The target is a bacterial DUF2147 domain-containing protein, or possibly a single domain of it. Its site combines a surface of β-strands, bearing both nonpolar and charged side chains, with neighbouring loops.

Target sequence: MRNFLTTIVLVLAVSLSAHAQSIVGKWKTIDDSTGKEKSIVEIYEKDGKYYGQVKKLLNPSKPNPKCDNCEGDEKGKPIEGLVIIKDLQKKGSEYTGGKITDPESGKQYKCTVKLNGKDKLDVRGYIGLSLIGRTQTWKKAD

Starting antibody Fv: VH: QITLKESGPTLVKPTQTLTLTCTVSGFSLTKEEVNWIRQPPGKALEWLGVIEESGRKFYNAAFMSRLTITKDNSKNQVVLTMNNMDPVDTATYYCARVATGPFFLTIAYWGQGTLVTVSS VL: DIQMTQSPSSLSASVGDRVTITCKASQDVDWLFAWYQQKPGKAPKLLIYDATTRHTGVPDRFSGSGYGTDFTFTISSLQPEDIATYFCQQYYNVPYTFGQGTKLEIK

A model of the two together, with the target as the first chain:
Amino acid sequence: MRNFLTTIVLVLAVSLSAHAQSIVGKWKTIDDSTGKEKSIVEIYEKDGKYYGQVKKLLNPSKPNPKCDNCEGDEKGKPIEGLVIIKDLQKKGSEYTGGKITDPESGKQYKCTVKLNGKDKLDVRGYIGLSLIGRTQTWKKAD
Amino acid sequence: QITLKESGPTLVKPTQTLTLTCTVSGFSLTKEEVNWIRQPPGKALEWLGVIEESGRKFYNAAFMSRLTITKDNSKNQVVLTMNNMDPVDTATYYCARVATGPFFLTIAYWGQGTLVTVSS
Amino acid sequence: DIQMTQSPSSLSASVGDRVTITCKASQDVDWLFAWYQQKPGKAPKLLIYDATTRHTGVPDRFSGSGYGTDFTFTISSLQPEDIATYFCQQYYNVPYTFGQGTKLEIK
């Protein structure tokens, strides 16, 4: 009886640790100009690729802001609910081949994502062929 | 306010190694990249390379064999080293940083520059 | 390397004139394109980035247009303080490359 209960607890602890090493989950994004938390983005897996959806805007300047400068079907849609990260693929310790949209400018960047410890996410955006870009560090929300 | 300032020798002899230091203020080298660009007298600007916040480096292939960029984040310093200097390397050398933006913009913050003359 | 060809190489104009400078990239650079002002003995100053966006503090008489390979820089009404060399830059691919410049003078 005691050995069976101990085994169950150990298995649960191992499962939680394995899950915590994924980019899947909710992340707080940062406003580059103010340094303050801007949104909550949820990263999820679908069909072997990874996506990021804006779940909540933190301190928006008006109710229900829209992606006025986005292209195609995303133009004029609410920013909350928008899928801003698309098509990331896991390659070793990095997630590459994806794109990220800035909802304010409507500009789309090539994107790579990497875990930074247990509670941070490095999101690197770049465009063109230079591979030179900038990295934002997002913090785990839960 | 964001500032960058180049310092180092203004005269070097052919074949010598140039070492220039860029001292930055108003931002952290752990968060922003620094570019090196030069301008020969009366000629176009030439991009030499960049050191990113992570320490990752990109060099212009034309200079890559004799160019090294390093940094010390705690001292707010970025160092350019260029070996085997030649009189054609006479130029004003700038360190520079991109504009503040989401992921990537072009260069907006420039140091005042330092003229390096290469002559016997 | 992506070559940037500016036209004209020099230009004389009167205060109040509309000034236009063009730049052609040897390859498609999308919108990753900028315009700078440089006065003698000074570092370059960013005026326009992303082909059309004015940098903070740049007067609205300065504008840029274009996409791909053909870009235009315009001063809608020339002021005495606009005497400088103007040059373009692409940042689509490394090495970043710059135009040879257009020297602007007042008549």
């Amino acid at each position: 009886m005691r050995n069976f209960l101990t085994t169950i607890v150990l298995v649960l602890a191992v499962s939680l640790s394995a899950h915590a090493q994924s980019i899947v989950g909710k992340w707080k994004t940062i406003d580059d100009s103010t340094g303050k938390e801007k949104s909550i983005v949820e990263i999820y897996e679908k069909d072997g690729k990874y996506y990021g959806q804006v779940k909540k805007l933190l301190n928006p300047s008006k109710p229900n802001p829209k992606c006025d400068n986005c292209e195609g079907d995303e133009k004029g849609k609410p920013i909350e609910g928008l899928v801003i990260i698309k098509d990331l693929q896991k390659k070793g310790s990095e997630y590459t081949g994806g794109k990220i949209t800035d909802p304010e400018s409507g500009k789309q960047y090539k994107c790579t994502v990497k875990l930074n410890g247990k509670d941070k996410l490095d999101v690197r955006g770049y465009i063109g062929l230079s591979l030179i870009g900038r990295t934002q560090t997002w913090k785990k929300a839960d | 306010q964001i500032t960058l300032k180049e310092s180092g020798p203004t005269l070097v002899k052919p074949t010598q190694t140039l070492t220039l230091t860029c001292t930055v203020s108003g931002f952290s080298l752990t968060k922003e990249e620094v570019n090196w660009i030069r301008q020969p007298p009366g000629k176009a600007l030439e991009w030499l390379g960049v050191i990113e916040e992570s320490g990752r480096k990109f060099y212009n292939a034309a200079f890559m064999s004799r160019l090294t960029i390093t940094k010390d984040n705690s001292k707010n310093q970025v160092v350019l080293t260029m070996n085997n200097m030649d009189p054609v390397d006479t130029a004003t050398y700038y360190c520079a940083r991109v504009a503040t933006g989401p992921f990537f913009l072009t260069i907006a913050y420039w140091g005042q520059g330092t003229l390096v003359t290469v002559s016997s | 390397d992506i070559q940037m060809t500016q036209s004209p190489s020099s230009l004389s104009a009167s205060v109040g004139d509309r000034v236009t400078i063009t730049c052609k990239a040897s390859q498609d650079v999308d919108w990753l394109f900028a315009w700078y002002q440089q006065k003698p003995g000074k570092a370059p100053k960013l005026l326009i980035y992303d082909a059309t966006t004015r940098h903070t503090g740049v007067p609205d008489r300065f504008s840029g247009s274009g996409y791909g390979t053909d870009f235009t820089f315009t001063i809608s009404s020339l002021q005495p303080e606009d005497i400088a060399t103007y040059f373009c830059q692409q940042y689509y691919n490394v090495p970043y490359t710059f135009g040879q410049g257009t020297k602007l003078e007042i008549k």

The contacts and outcomes described here were computed from predicted structures of the interface, not measured. Antibody residues carry the prefix H: (heavy chain) or L: (light chain), target residues carry none, and numbering is sequential along each chain.

In the starting complex, H:Phe103 of CDR-H3 lay against a strand patch formed by Ile100, Tyr109, Val123, Arg124, Gly125 and Gln136. The largely hydrophobic loop from Ile127 to Gly133 met both antibody chains, which surrounded Ile132 with nonpolar side chains. Heavy-chain glutamates formed salt bridges with Arg124 and Arg134. This antibody served as the first working design.

Trial 1, H:E53D + H:F103Y, gave a poorer predicted binder. H:Glu53 in CDR-H2 had paired with Arg124 and hydrogen-bonded to Thr135, while H:Phe103 had covered the strand patch. The variant could not be placed reliably, so its contacts were unknown. Aspartate may have been too short to reach the same partners, or the tyrosine hydroxyl may have been costly to bury.

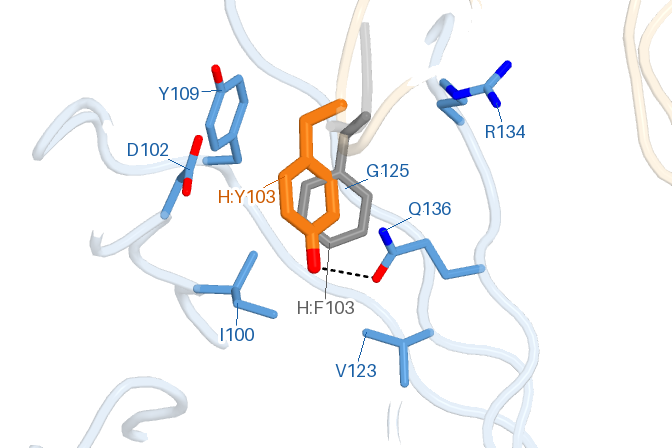
H:F103Y beside Ile100, Tyr109, Val123 and Gln136, with the old side chain in gray, the new one in orange and target residues in blue. These views use one predicted model apiece and draw its polar contacts as dashes; the text follows the consensus of the predictions, so the two can differ.

In trial 2, H:G101Y + L:Y96T, predicted affinity decreased sharply. The backbone of H:Gly101 in CDR-H3 had hydrogen-bonded to Arg134, and L:Tyr96 in CDR-L3 had rested against Ile132. No dependable model of the complex emerged. Replacing glycine with a bulky residue can distort a loop, and threonine offers far less surface than an aromatic ring, so either substitution could have done the damage.

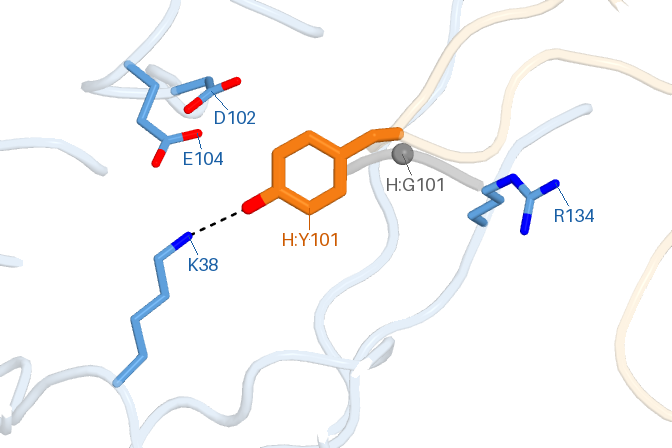
H:G101Y with Lys38, Asp102, Glu104 and Arg134 of the target.

Trial 3 combined H:F103Y + L:Y96W and underperformed in silico. It enlarged the rings that had met the strand patch and Ile132, and the resulting binding geometry was uncertain. Tyrosine at H:103 had now appeared in two poorer variants, suggesting that its hydroxyl suited the patch badly, although it was never tested alone.

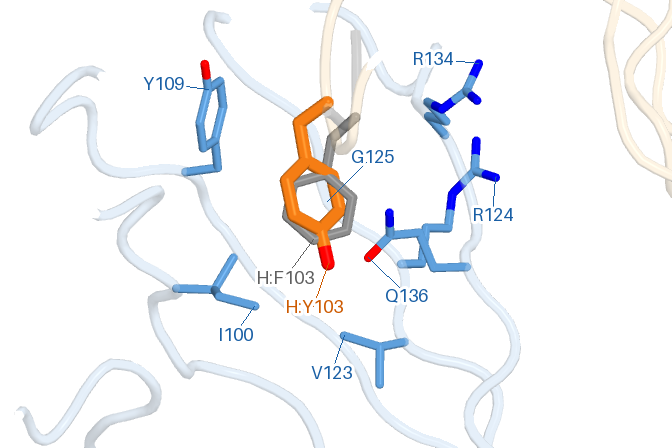
H:F103Y among Ile100, Tyr109, Val123, Arg124 and Gly125.

With H:E53A + H:F103T, the design of trial 4 was expected to be a much weaker binder. Alanine removed the carboxylate that had engaged Arg124 and Thr135, and threonine replaced the broad ring on the strand patch with a small, branched side chain. Both losses were plausible causes, but the model was too uncertain to show new contacts. The starting antibody remained the working design.

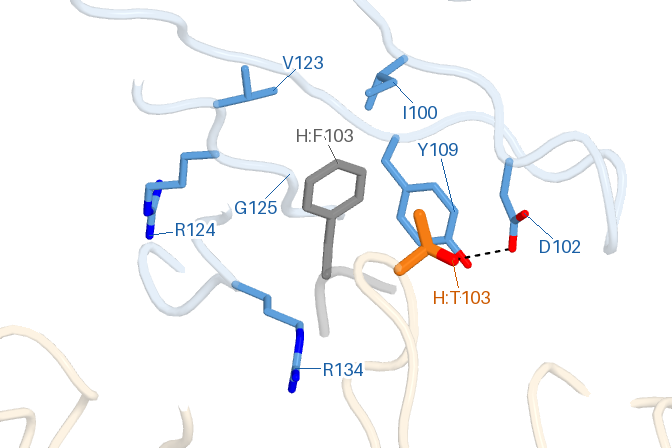
H:F103T shown with Ile100, Tyr109, Val123 and Gly125.

Trial 5 introduced H:E32Y + H:E33N in CDR-H1, and predicted affinity increased greatly. H:Glu32 had formed a salt bridge with Arg134, whereas H:Glu33 had lacked a consistent partner. The new H:Tyr32 lay against Arg134 and the target's Asp32, hydrogen-bonding to both the side chain and the backbone of that aspartate. H:Asn33 bonded to the Gly133 backbone and also touched Arg134, which gained a hydrogen bond from the H:Lys31 backbone.

Close packing and neutral hydrogen bonds apparently outweighed the lost salt bridge, and removing negative charge near Asp32 may also have helped. The two contributions could not be separated, and both substitutions entered the working design.

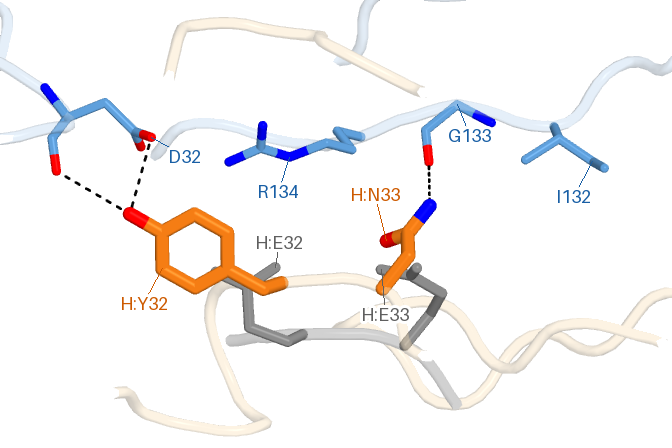
H:E32Y + H:E33N with the target's Asp32, Ile132, Gly133 and Arg134.

The CDR-H3 pair H:F103W + H:F104S made trial 6 a better predicted binder. H:Trp103 kept much of the phenylalanine's footprint, extended to Asp102, Arg134 and Trp138, and hydrogen-bonded to the Val123 backbone. An indole offers both a wide nonpolar face and an NH donor, which may suit this partly polar patch.

H:Phe104 had bonded to Arg134 through its backbone, while H:Ser104 only grazed Tyr109 and Arg134. Nearby, H:Lys31 gained a salt bridge with Asp32, and H:Tyr32 shifted its hydrogen bonding to the Ser33 backbone. The gain belonged to the pair, which was carried forward.

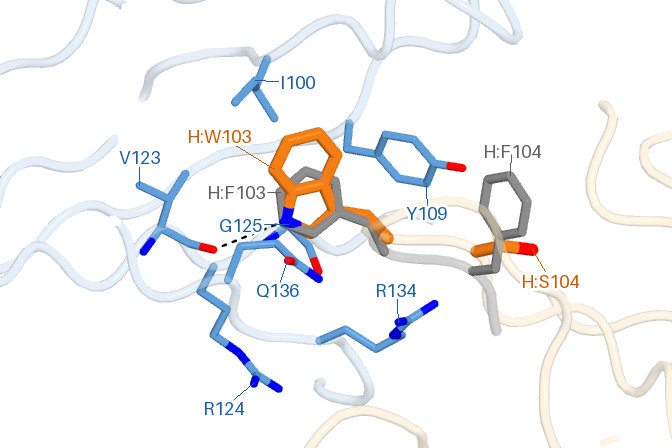
H:F103W + H:F104S beside Ile100, Tyr109, Val123 and Arg134.

Trial 7, H:K31D + L:L32N, left predicted affinity about the same. H:Asp31 lost the lysine's salt bridge with Asp32 but kept the backbone bond to Arg134. In CDR-L1, L:Asn32 touched Ile127 as the leucine had. The salt bridge therefore seemed dispensable, though new contacts from H:Leu105 to Ile127 and Arg134 may have compensated. Neither substitution was kept.

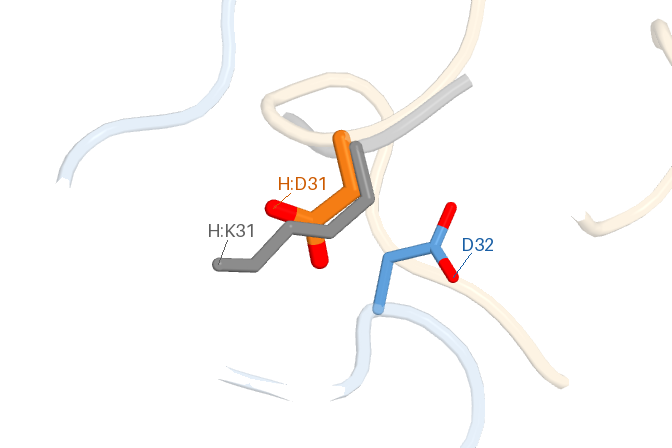
H:K31D and the target's Asp32.

In trial 8, H:Y32F + H:F58T performed on a par with the working design in silico and was set aside. H:Phe32 still lay against Asp32 and Arg134 without bonding to Ser33, suggesting that the hydroxyl was not essential. In CDR-H2, H:Phe58 had covered Leu131 and Ile132. The smaller threonine reached only Ile132, while H:Arg56 picked up a hydrogen bond to the Leu131 backbone.

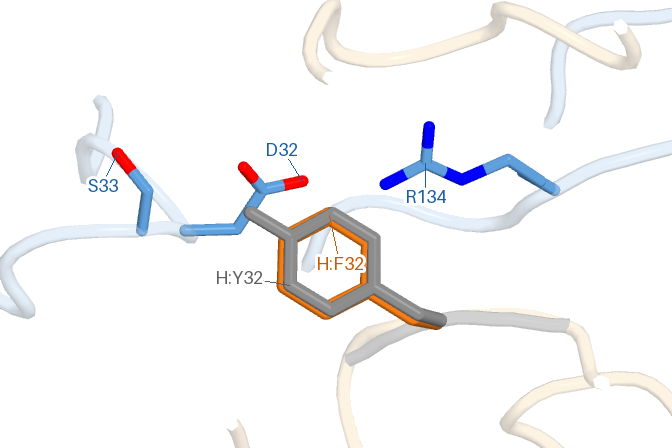
H:Y32F with Asp32, Ser33 and Arg134 of the target.

The substitutions of trial 9, H:F58M + L:Y92H, were expected to have little effect on affinity. Methionine, like threonine, retained Ile132 and gave up Leu131. In CDR-L3, L:His92 reproduced the tyrosine's contacts with Gly128 and Leu129 and its main-chain hydrogen bonds with Leu129 and Ser130. Such bonds need no particular side chain, which probably explained the tolerance. The working design stayed as it was.

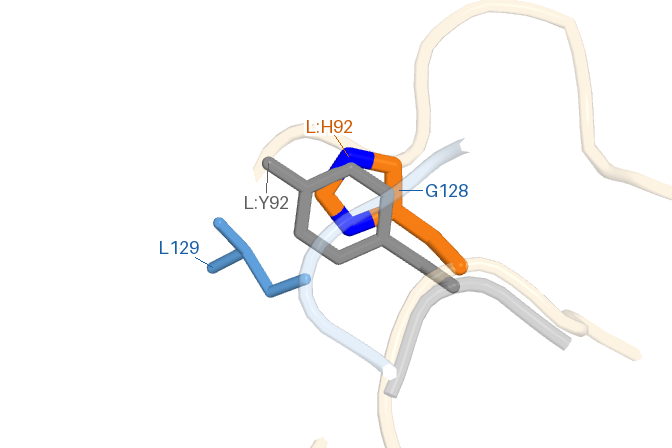
L:Y92H next to Gly128 and Leu129.

Trial 10, H:F58M + H:W103R, produced a far poorer predicted binder. H:Met58 again touched Ile132 alone. H:Arg103 still met Ile100, Tyr109 and Gly125 but lost the rest of the tryptophan's contacts, including the Val123 hydrogen bond, and CDR-H1 lost links to Asp32 and Ser33. Since the methionine had been tolerated in trial 9, arginine was the likelier cause, presumably because it brought a flexible, charged side chain against nonpolar groups.

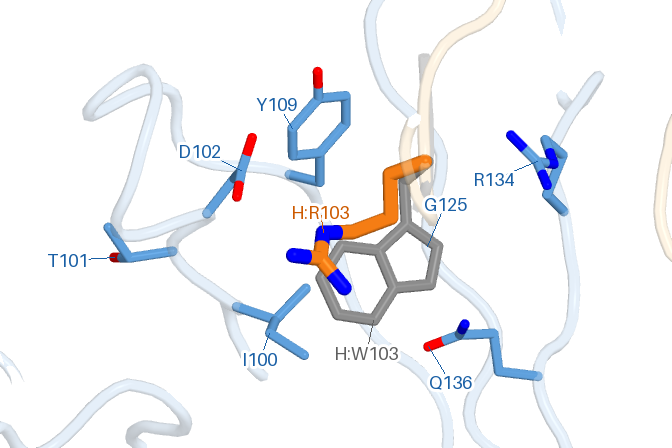
H:W103R among Ile100, Asp102, Tyr109, Gly125 and Gln136.

Predicted affinity barely moved in trial 11, H:W103F + L:L32V, and the pair was not adopted. Phenylalanine covered Ile100, Tyr109, Val123, Gly125 and Gln136 without the hydrogen bond to Val123, and L:Val32 preserved the contact with Ile127. Either aromatic ring thus seemed adequate in this setting, a reason not to credit the gain in trial 6 to tryptophan alone.

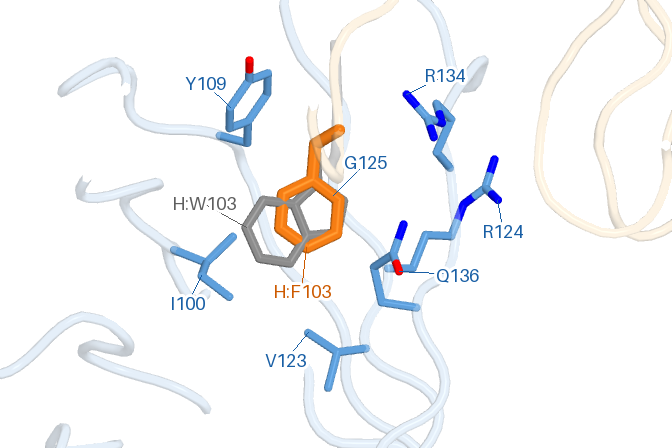
H:W103F beside Ile100, Tyr109, Val123, Gly125 and Gln136.

Trial 12, H:T100D + L:V94A, outperformed the working design in silico and replaced it. In CDR-H3, H:Thr100 had only brushed Ser33 and Arg134, and the aspartate made similarly slight contact with Arg134. In CDR-L3, L:Val94 had pressed against Ile132, whereas alanine scarcely reached it or Ser130. Meanwhile L:Asn93 gained a hydrogen bond to the Ser130 backbone, and H:Glu52 settled against Gly133. The substituted residues' own contacts did not explain the gain, though the target loop may have seated more comfortably beside the smaller side chain.

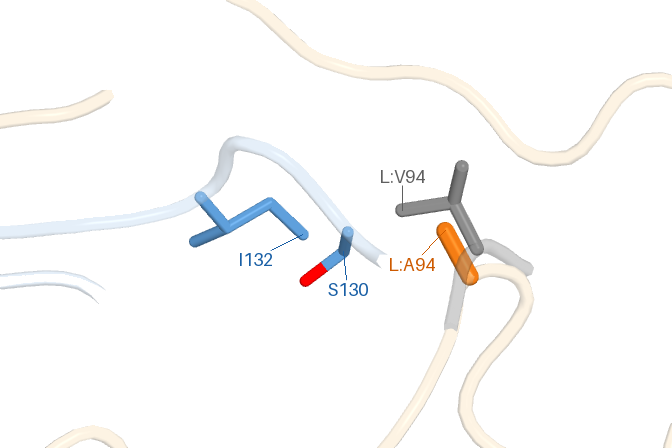
L:V94A with Ser130 and Ile132.

In trial 13, H:E52D + H:L105F was expected to reduce affinity and was not retained. In CDR-H2, H:Asp52 kept the salt bridge with Arg124 but lost the glutamate's packing and hydrogen bond at Gly133. In CDR-H3, H:Phe105 added Tyr126, Ile127 and Arg134 to the leucine's partners, Ile132 and Gly133. H:Glu53 gained a salt bridge with Arg124, but the bond from L:Asn93 to Ser130 disappeared. The shorter acid may have anchored the loop less well, or the larger ring may have crowded it despite touching more of the target.

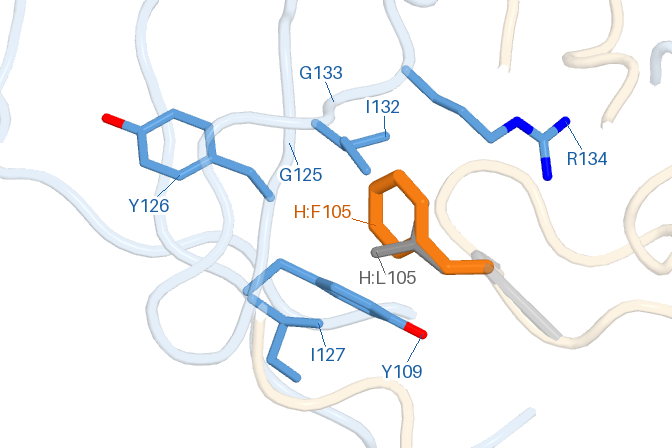
H:L105F among Tyr126, Ile127, Ile132, Gly133 and Arg134.

Trial 14, H:Y32K + H:E53Q, yielded a comparable predicted binder, and neither substitution was kept. H:Lys32 traded the tyrosine's packing for a salt bridge with Asp32 and a hydrogen bond to its backbone. It also brought positive charge close to Arg134, and these effects may have cancelled. H:Gln53 preserved the glutamate's hydrogen bond to the Thr135 backbone, an interaction that requires no charge.

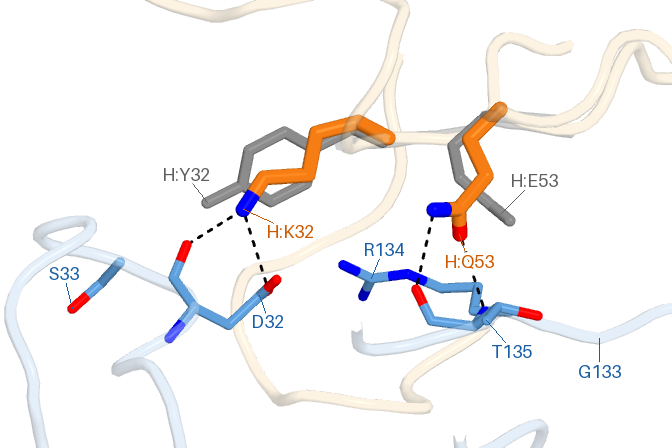
H:Y32K + H:E53Q with the target's Asp32, Ser33, Arg134 and Thr135.

The best design of the series was that of trial 12, which was expected to be a much stronger binder than the starting antibody and had a confidently modelled interface. It carried H:E32Y + H:E33N + H:T100D + H:F103W + H:F104S + L:V94A.

Final sequence: VH: QITLKESGPTLVKPTQTLTLTCTVSGFSLTKYNVNWIRQPPGKALEWLGVIEESGRKFYNAAFMSRLTITKDNSKNQVVLTMNNMDPVDTATYYCARVADGPWSLTIAYWGQGTLVTVSS VL: DIQMTQSPSSLSASVGDRVTITCKASQDVDWLFAWYQQKPGKAPKLLIYDATTRHTGVPDRFSGSGYGTDFTFTISSLQPEDIATYFCQQYYNAPYTFGQGTKLEIK

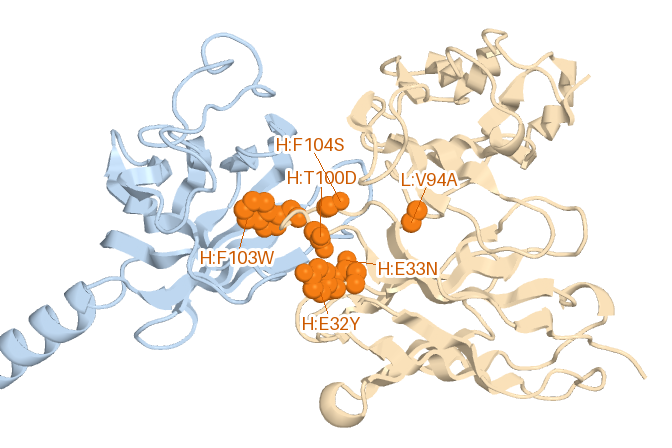
The whole final complex, with the target in pale blue, the antibody in pale orange and the side chains that differ from the start as orange spheres.

For this target, the predictions favored tryptophan or phenylalanine at H:103, spread over the patch around Ile100 and Tyr109. Around Arg134 they favored backbone hydrogen bonds from CDR-H3, with tyrosine and asparagine in place of the glutamates at H:32 and H:33. Phenylalanine or lysine was also tolerated at H:32. The target's hydrophobic loop was held by nonpolar side chains around Ile132 (H:Trp47, H:Val50, H:Phe58, H:Leu105 and L:Tyr96), by main-chain pairing at L:92, and by a glutamate at H:52 long enough to reach both Arg124 and Gly133. Small residues at H:104 and L:94 and aspartate at H:100 were favored as members of pairs, while H:31, H:58, L:32 and L:92 accepted other side chains.

The predictions argued most clearly against arginine at H:103. With less certainty, because the substitutions came in pairs, they also disfavored threonine or tyrosine there, added bulk at H:101 or H:105, shorter side chains at H:52 or H:53, and threonine or tryptophan in place of L:Tyr96.